Designing a helical minibinder for an AraC family regulator from Zunongwangia

The chemical problem at this site is to cover a broad, largely nonpolar surface, built from both helices and strands, while accommodating the polar and charged groups along its rim. The target is an AraC family transcription regulator from Zunongwangia, possibly one domain of it, and the binder has 63 residues in three helices.

Target sequence: MKKQMSKEDKMRFDSLCNQIIEIACGNFMFRQDSPGRSDPFDTISLLLNMMSEEIEDSCFNPQQLMEHPELYFVIFLDKEYHISAYTPNTPQILQWDKEYRGRPVSEILSNISVKMLKEELRLNRDKNYRRLLFVDFVIKNIKFYRAFCTVQKMIGSDAHISYVMNVFRFKNKEREGGKRRTTARSSNSEKKESTATKSLVKQVRLYILRNLHKELPSLKELGLIHRTNKTKLKEEFKKMYGITIPRFHMQKRLEKGALLIRTTEIPISIISQKCGFKDHSHFSRKFRLQYGKTPSQYRIENFWSSS

Starting binder sequence: SDEEMKEVSEELFEIAKEKIKPYGVKIQLNALSVLMILFARLGEKKAFDKSLKEYEKIEKKNN

The predicted pose of the binder on its target:
Amino acid sequence: MKKQMSKEDKMRFDSLCNQIIEIACGNFMFRQDSPGRSDPFDTISLLLNMMSEEIEDSCFNPQQLMEHPELYFVIFLDKEYHISAYTPNTPQILQWDKEYRGRPVSEILSNISVKMLKEELRLNRDKNYRRLLFVDFVIKNIKFYRAFCTVQKMIGSDAHISYVMNVFRFKNKEREGGKRRTTARSSNSEKKESTATKSLVKQVRLYILRNLHKELPSLKELGLIHRTNKTKLKEEFKKMYGITIPRFHMQKRLEKGALLIRTTEIPISIISQKCGFKDHSHFSRKFRLQYGKTPSQYRIENFWSSS
Amino acid sequence: SDEEMKEVSEELFEIAKEKIKPYGVKIQLNALSVLMILFARLGEKKAFDKSLKEYEKIEKKNN
Repeated sequence: MKKQMSKEDKMRFDSLCNQIIEIACGNFMFRQDSPGRSDPFDTISLLLNMMSEEIEDSCFNPQQLMEHPELYFVIFLDKEYHISAYTPNTPQILQWDKEYRGRPVSEILSNISVKMLKEELRLNRDKNYRRLLFVDFVIKNIKFYRAFCTVQKMIGSDAHISYVMNVFRFKNKEREGGKRRTTARSSNSEKKESTATKSLVKQVRLYILRNLHKELPSLKELGLIHRTNKTKLKEEFKKMYGITIPRFHMQKRLEKGALLIRTTEIPISIISQKCGFKDHSHFSRKFRLQYGKTPSQYRIENFWSSS
Repeated sequence: SDEEMKEVSEELFEIAKEKIKPYGVKIQLNALSVLMILFARLGEKKAFDKSLKEYEKIEKKNN
């Protein structure tokens, strides 16, 4: 295999691995730019983008840009809601005293949580509407592990796996479901005109997040790409997110940098390049403004704390 | 083609396994979870099982 791999194939594998790693680091906003050859690489890249999009849509709160869910464990279910597989850390987290593979998910979830899971999966929703579920896993006979999860229907050929439960934890302060669930539910109450404007601004935000490593287009250019005028875009983006587009772009670059600094041993100079900075000293200066310490100091204080 | 997807999936696993080594244990395990979800969706049982086995190996080593 190694001797047969072309330079193009190597680049495409590296791109897919980067996509996987971004998701693993909790960057559910990352998207791969590679359009349309209809080969296996493009199919995989599309599926990874869809995975990120489903999680982001479920977990995103426009009012709280600071929260960053971390994937903790995954449970795979068949068509009858029996447990087909799970990430190997699941038995320890849920303190299982026996093997649950092949058993109904109702043996590890409260009755109410099973109903919530099935209802969410039954709705067969559009991509515009995803829910973060707050479920109770039953631990032994007395105790619950309460967690946020997303659930997705798998449209694939594997008859053994029909649904996926992605279970999250939030960094900081150990136990933490601190999100406002009502905010995610209230989006339906907005007027039709407001919904169209909200969709436009969300598209611009996603475009920026997909292109963090690239220079930010001007407001005029962003308006042309998204078929709106720059004044409306500027005003509505700040109204929705509470921050200007250039500040949002810089903030997100630095957040990506901070994530890489605390989760990897990659040299800080390389991390700055991955975040789109032309030189390391510019990155360090902006990083210090946002985090109150240099990238090196931040690494010393925060590396390994995420494990 | 199904055979081409199988070859790409298995090679992706091997390359990803090496590329995640500079990351902390949590991120390595998360990446393997992403691979398991991906391969489940593709119906690629062998790559799925390899990802699961590598997950187990890393978890045991760090417990």

Every structure and outcome here reflects how a prediction model sees the interface, and none is a laboratory measurement. A script chooses the substitutions, always in the binder, and each trial is built on and compared with the running best.

Trial 1. E4->W and N63->G alter the binder's ends, where E4 grazes target P40 and N63 grazes target Q92. The pair is predicted to be tolerated, with no real gain. W4 rests against target D39 and P40, while G63 has no lasting contact. These peripheral positions seem to matter little, and the starting design remains the running best.

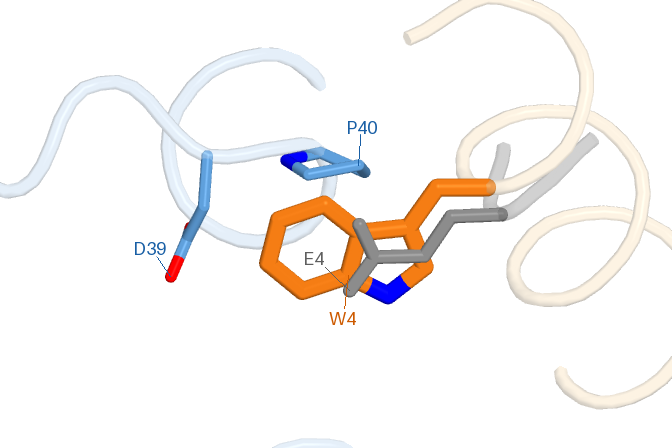
E4->W beside target D39 and P40, with the old side chain gray, the new one orange and target residues blue. These views use one predicted model apiece and draw its polar contacts as dashes; a bond that most other predictions lack is treated as absent in the text.

Trial 2. K6->E, I37->T and F48->Y touch all three helices. K6 is clear of the target, I37 meets target M51, V74, F76 and V164, and F48 meets target F76, A85 and I161. The variant comes out level in the prediction and is not kept. T37 retains only target M51, and Y48 only target F76. The contacts do not explain why this loss costs so little.

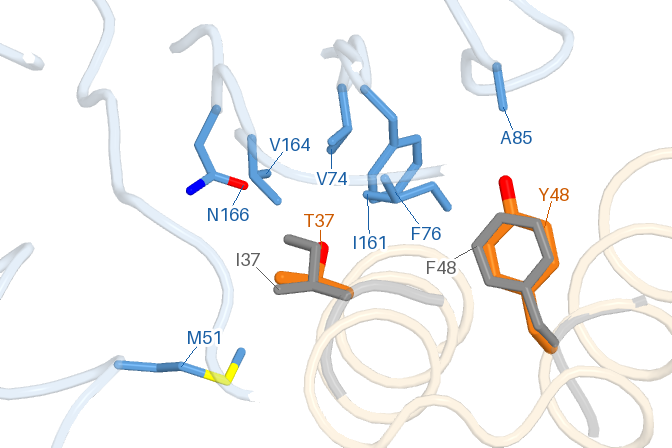
I37->T and F48->Y among target M51, V74, F76, A85, I161 and V164.

Trial 3. E4->M and L12->K both fall in helix 1. E4 skims target P40, whereas L12 nestles among target F13, L16, I20 and I44. The result is expected to be a much weaker binder. M4 makes no steady contact, K12 turns to target M5 and F13, and binder M5 loses target T43 and I44. A charge probably cannot settle in the leucine's oily pocket, so the helix loosens.

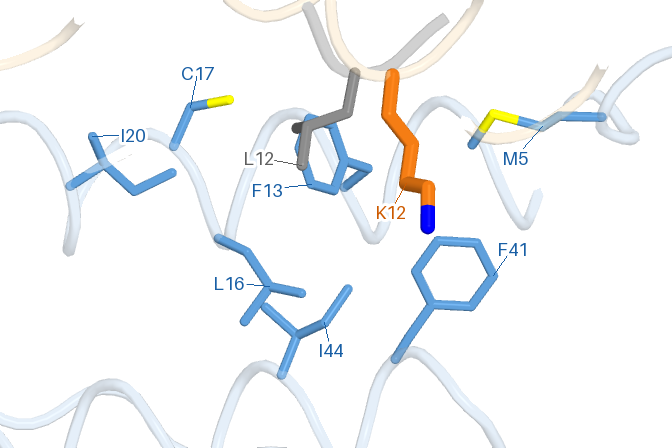
L12->K with target M5, F13, L16, I20 and I44.

Trial 4. E11->K reverses a charge beside target F13 in helix 1, and M36->L shortens a helix 2 residue lying against target F76 and T87. Predicted binding is essentially unchanged, and neither is carried forward. K11 touches target M5 and F13, while L36 keeps only target F76. Position 11 may contribute through its carbon stem, whichever charge it carries.

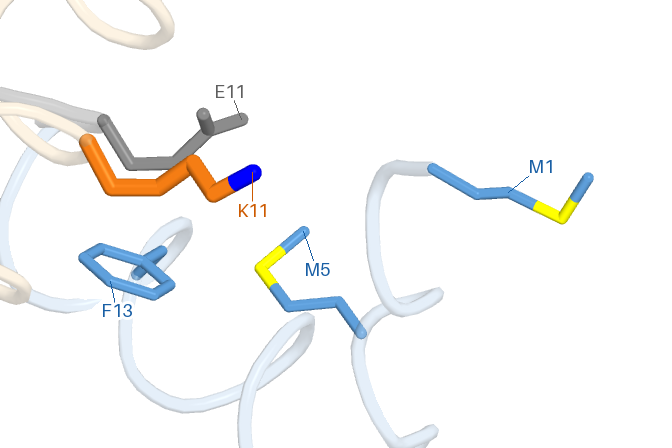
E11->K near target M1, M5 and F13.

Trial 5. M5->I, I20->F and L42->M exchange nonpolar side chains. Binder M5 contacts target P40, T43 and I44, binder I20 contacts target I21, and L42 contacts target I44 and L47. The set is predicted to be tolerated but no better, so it is dropped. I5 reaches only target P40, F20 adds target I20, and M42 keeps the leucine's partners. Some reshaping seems acceptable here when the chemistry stays nonpolar.

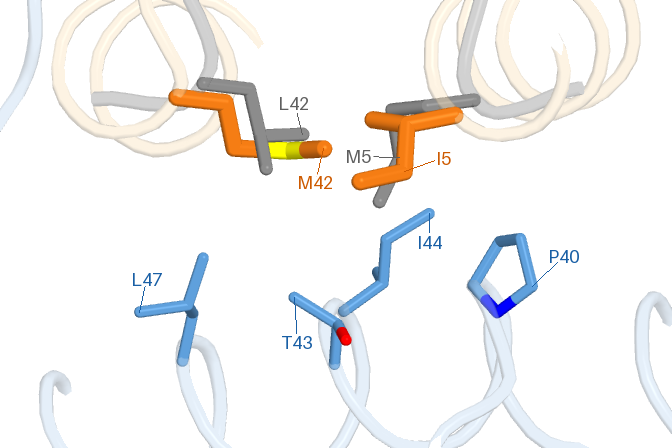
L42->M and M5->I against target P40, T43, I44 and L47.

Trial 6. Y55->F and E59->F sit in helix 3. Y55 lies along target T87, P88 and N89 and hydrogen bonds to N89, while E59 hydrogen bonds to that residue's backbone. This design is predicted to bind more tightly and becomes the running best. Both hydrogen bonds vanish, but F55 keeps the same neighbors and F59 spreads across target P88, N89 and Q92. The wider coverage plausibly outweighs the lost bonds, though neither substitution is tested alone.

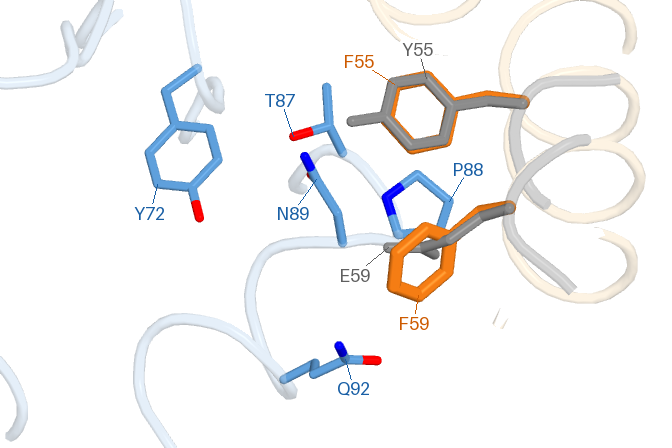
Y55->F and E59->F over target T87, P88, N89 and Q92.

Trial 7. L12->Q puts an amide in the helix 1 pocket formed by target F13, L16, I20 and I44, and F55->W enlarges the ring on target T87, P88 and N89. The variant comes out far behind in the prediction. W55 preserves its contacts, but Q12 touches only target M5 and F13, and binder M5 leaves its patch. The resemblance to trial 3 suggests that even an uncharged polar group suits this pocket poorly.

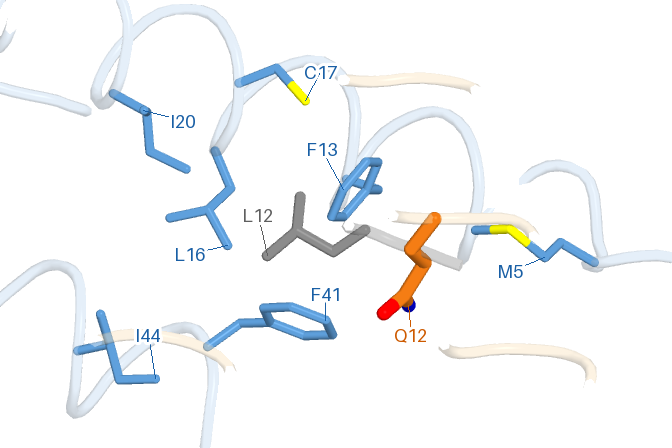
L12->Q with target M5, F13, L16, I20 and I44.

Trial 8. F48->W, F55->E and E56->F rework helix 3. F48 touches target F76, A85 and I161, F55 covers target T87 through N89, and E56 leans on target P88. Together they are predicted to be damaging. W48 loses target F76, E55 loses target N89, and F56 finds no new partner. Binder L52 and F59 also shed contacts, so the helix probably seats less well, with no single cause established.

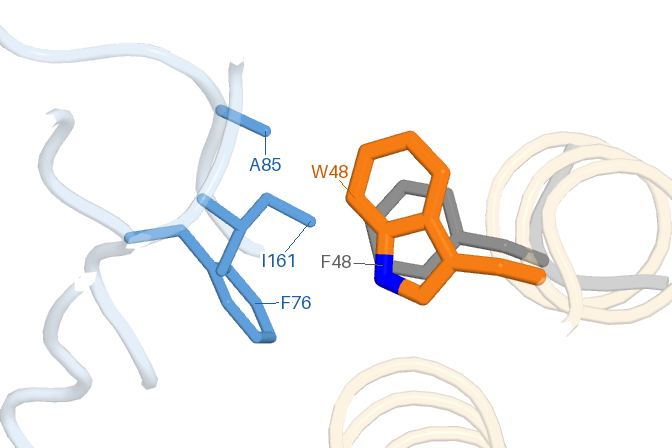
F48->W beside target F76, A85 and I161.

Trial 9. A16->E replaces a helix 1 residue just within reach of target C17, and F48->R replaces the ring against target F76, A85 and I161. The design is predicted to bind more weakly. Its pose shifts, with E16 meeting target C17 and I20, R48 moving to target M154, and helix 2 losing several contacts. Both new charges face nonpolar surface, and either could drive the movement.

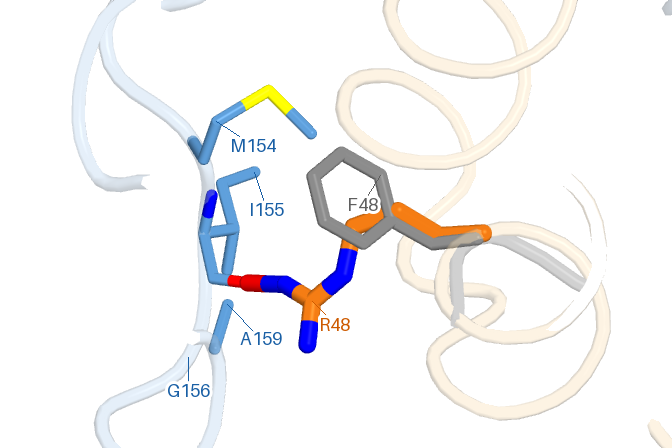
F48->R near target M154, I155, G156 and A159, with the old binder laid onto the new pose.

Trial 10. R41->Q, K50->L and F55->Y come together. In helix 2, R41 contacts target L47 and M154 and, in the running best, hydrogen bonds to target Q152. In helix 3, K50 has no steady partner and F55 covers target T87 through N89. The combination is expected to be a stronger binder, and all three substitutions enter the running best. Q41 keeps target L47 and M154 without the hydrogen bond, L50 stays off the interface, and Y55 regains its bond to target N89. That bond may help, as may removing a charge beside nonpolar residues, but the effects cannot be separated.

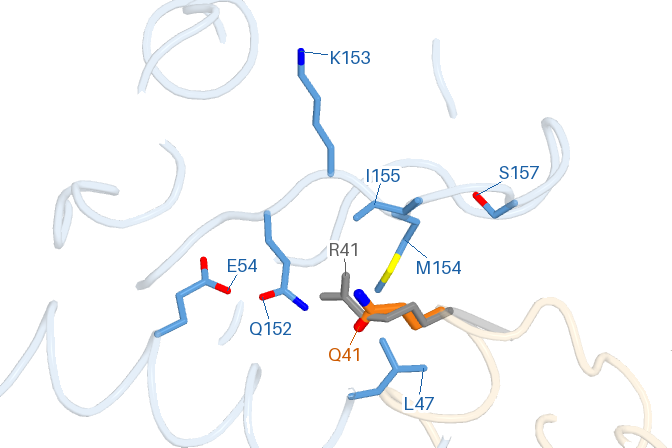
R41->Q with target L47, Q152 and M154.

Trial 11. E7->Q and E56->I remove two acids. E7 in helix 1 now forms a salt bridge with target K3, and E56 in helix 3 rests on target P88. The variant comes out behind in the prediction. Q7 loses steady contact with the target, while I56 still touches only target P88. The likely cost is a broken salt bridge with nothing gained in return.

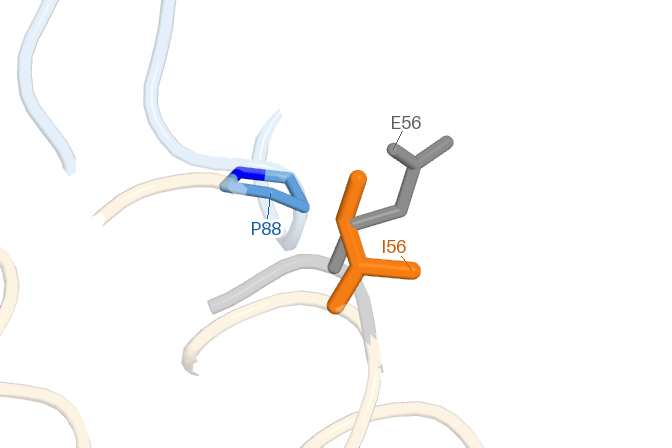
E56->I next to target P88.

Trial 12. M5->G, L12->M and L38->H alter residues surrounding target I44. Binder M5 also touches target P40 and T43, L12 touches target F13, L16 and I20, and L38 in helix 2 touches target L47 and L48. The set is predicted to be severely damaging. G5 loses contact, M12 moves to target M5, F13 and F41, and H38 keeps only target I44. Binder V8 loses its partners too, suggesting that this nonpolar cluster cannot withstand so many changes at once.

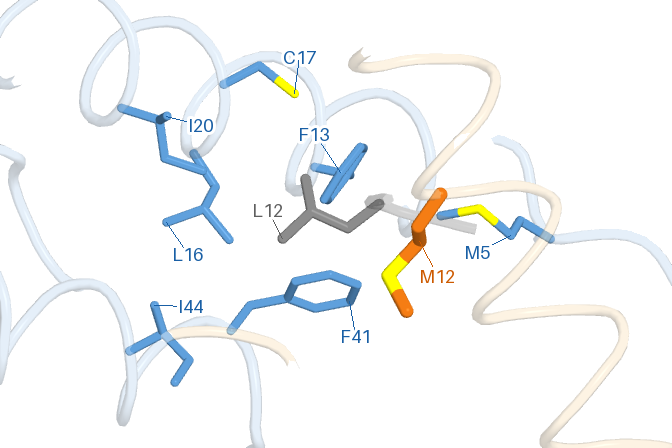
L12->M with target M5, F13, L16, I20, F41 and I44.

Trial 13. K26->R and V34->T lie in helix 2. K26 forms a salt bridge with target E70, touches target W304 and sits near the like charge of target R169. V34 contacts target I20, I23 and M51. The prediction leaves this variant about even, and it is not adopted. R26 keeps the bridge but also approaches positively charged target K171, while the valine-sized T34 loses only target M51. The main interactions survive, which probably explains the tie.

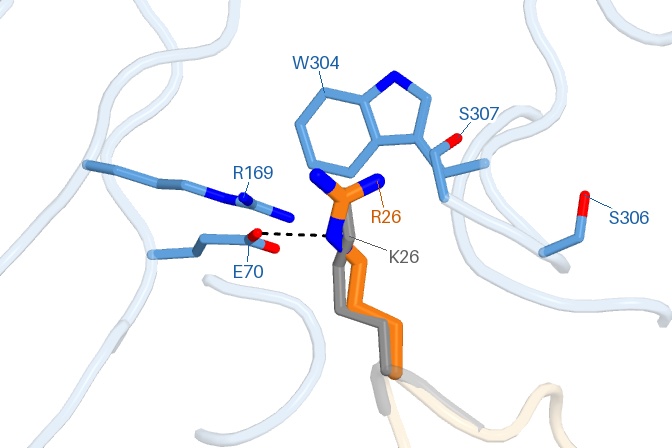
K26->R among target E70, R169 and W304.

Trial 14. L38->F and L42->R replace helix 2 leucines that share target I44 and L47, with L38 also reaching target L48. The design is predicted to bind far more weakly. F38 keeps all its partners, while R42 loses target I44. Since methionine is tolerated at 42, arginine's charge on this oily surface is a likely culprit, although the bulkier F38 may also crowd it.

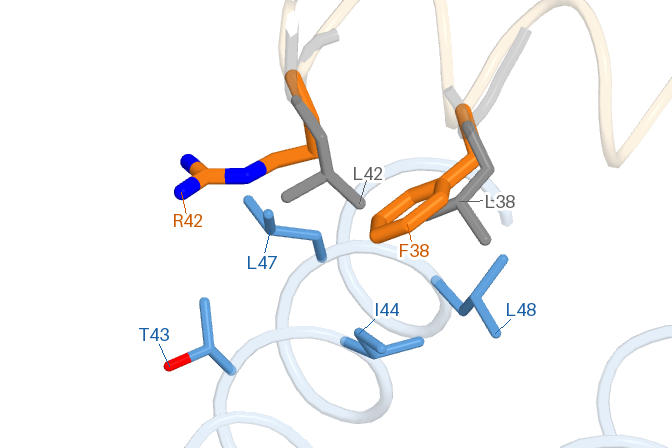
L38->F and L42->R against target T43, I44, L47 and L48.

Trial 15. L12->W enlarges the helix 1 residue among target F13, L16, I20 and I44, and I27->M changes the helix 2 residue against target A24, C25, T263 and W304. A much weaker binder is expected. W12 keeps the leucine's partners, and M27 trades target W304 for I21, but binder I15, I20 and L42 each lose contact with part of the surface. The large ring may wedge its neighbors away, so touching the same residues need not mean fitting as well.

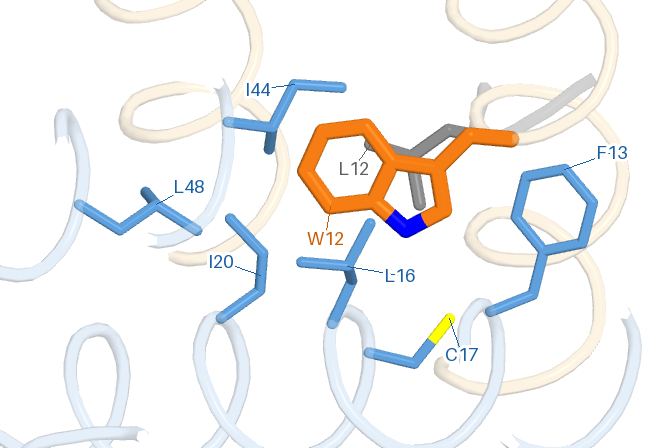
L12->W among target F13, L16, C17, I20 and I44.

Trial 16. L12->Y places a phenol at the pocket lined by target F13, L16, I20 and I44, and Y55->F removes the hydroxyl bonded to target N89. The pair falls far behind in the prediction. F55 keeps its neighbors without the bond, while Y12 shifts to target M5, F13 and F41, and binder M5 loses its patch. Because F55 appears in an earlier running best, a poor fit at position 12 is the likelier cause.

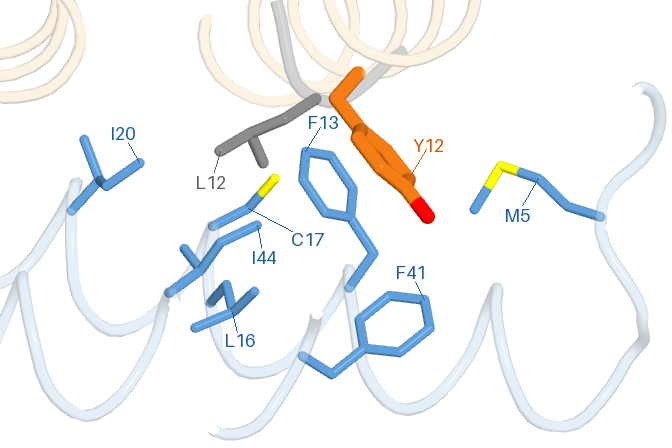
L12->Y with target M5, F13, L16, I20, F41 and I44.

The overall best is the design from trial 10, which carries R41->Q, K50->L and E59->F, with tyrosine restored at 55. It is predicted to bind more tightly than the start, and its modelled interface is confident.

Final binder sequence: SDEEMKEVSEELFEIAKEKIKPYGVKIQLNALSVLMILFAQLGEKKAFDLSLKEYEKIFKKNN

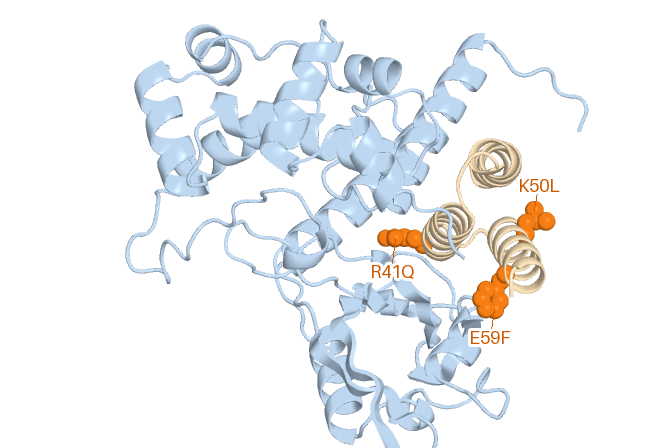
The whole final complex, with the target pale blue, the binder pale orange and side chains that differ from the start as orange spheres.

The predictions favor, above all, leucine at binder position 12, filling the pocket of target F13, L16, I20 and I44. Every variant with a charged, polar, aromatic or methionine replacement falls far behind, although each also carries another substitution. Around target I44 and L47, the predictions favor leucine at binder 38 and medium-sized nonpolar side chains at 5 and 42.

On helix 3, they favor phenylalanine at 48 against target F76, with tyrosine tolerated, and aromatic rings at 55 and 59 over target T87 through Q92. At the rim, the preferred design has an acid at 7 for target K3, a base at 26 for target E70 and neutral glutamine at 41. The changes to avoid, by these predictions, are new charges facing nonpolar patches, oversized rings in the helix 1 pocket, and trading a salt bridge for nonpolar bulk that reaches nothing new.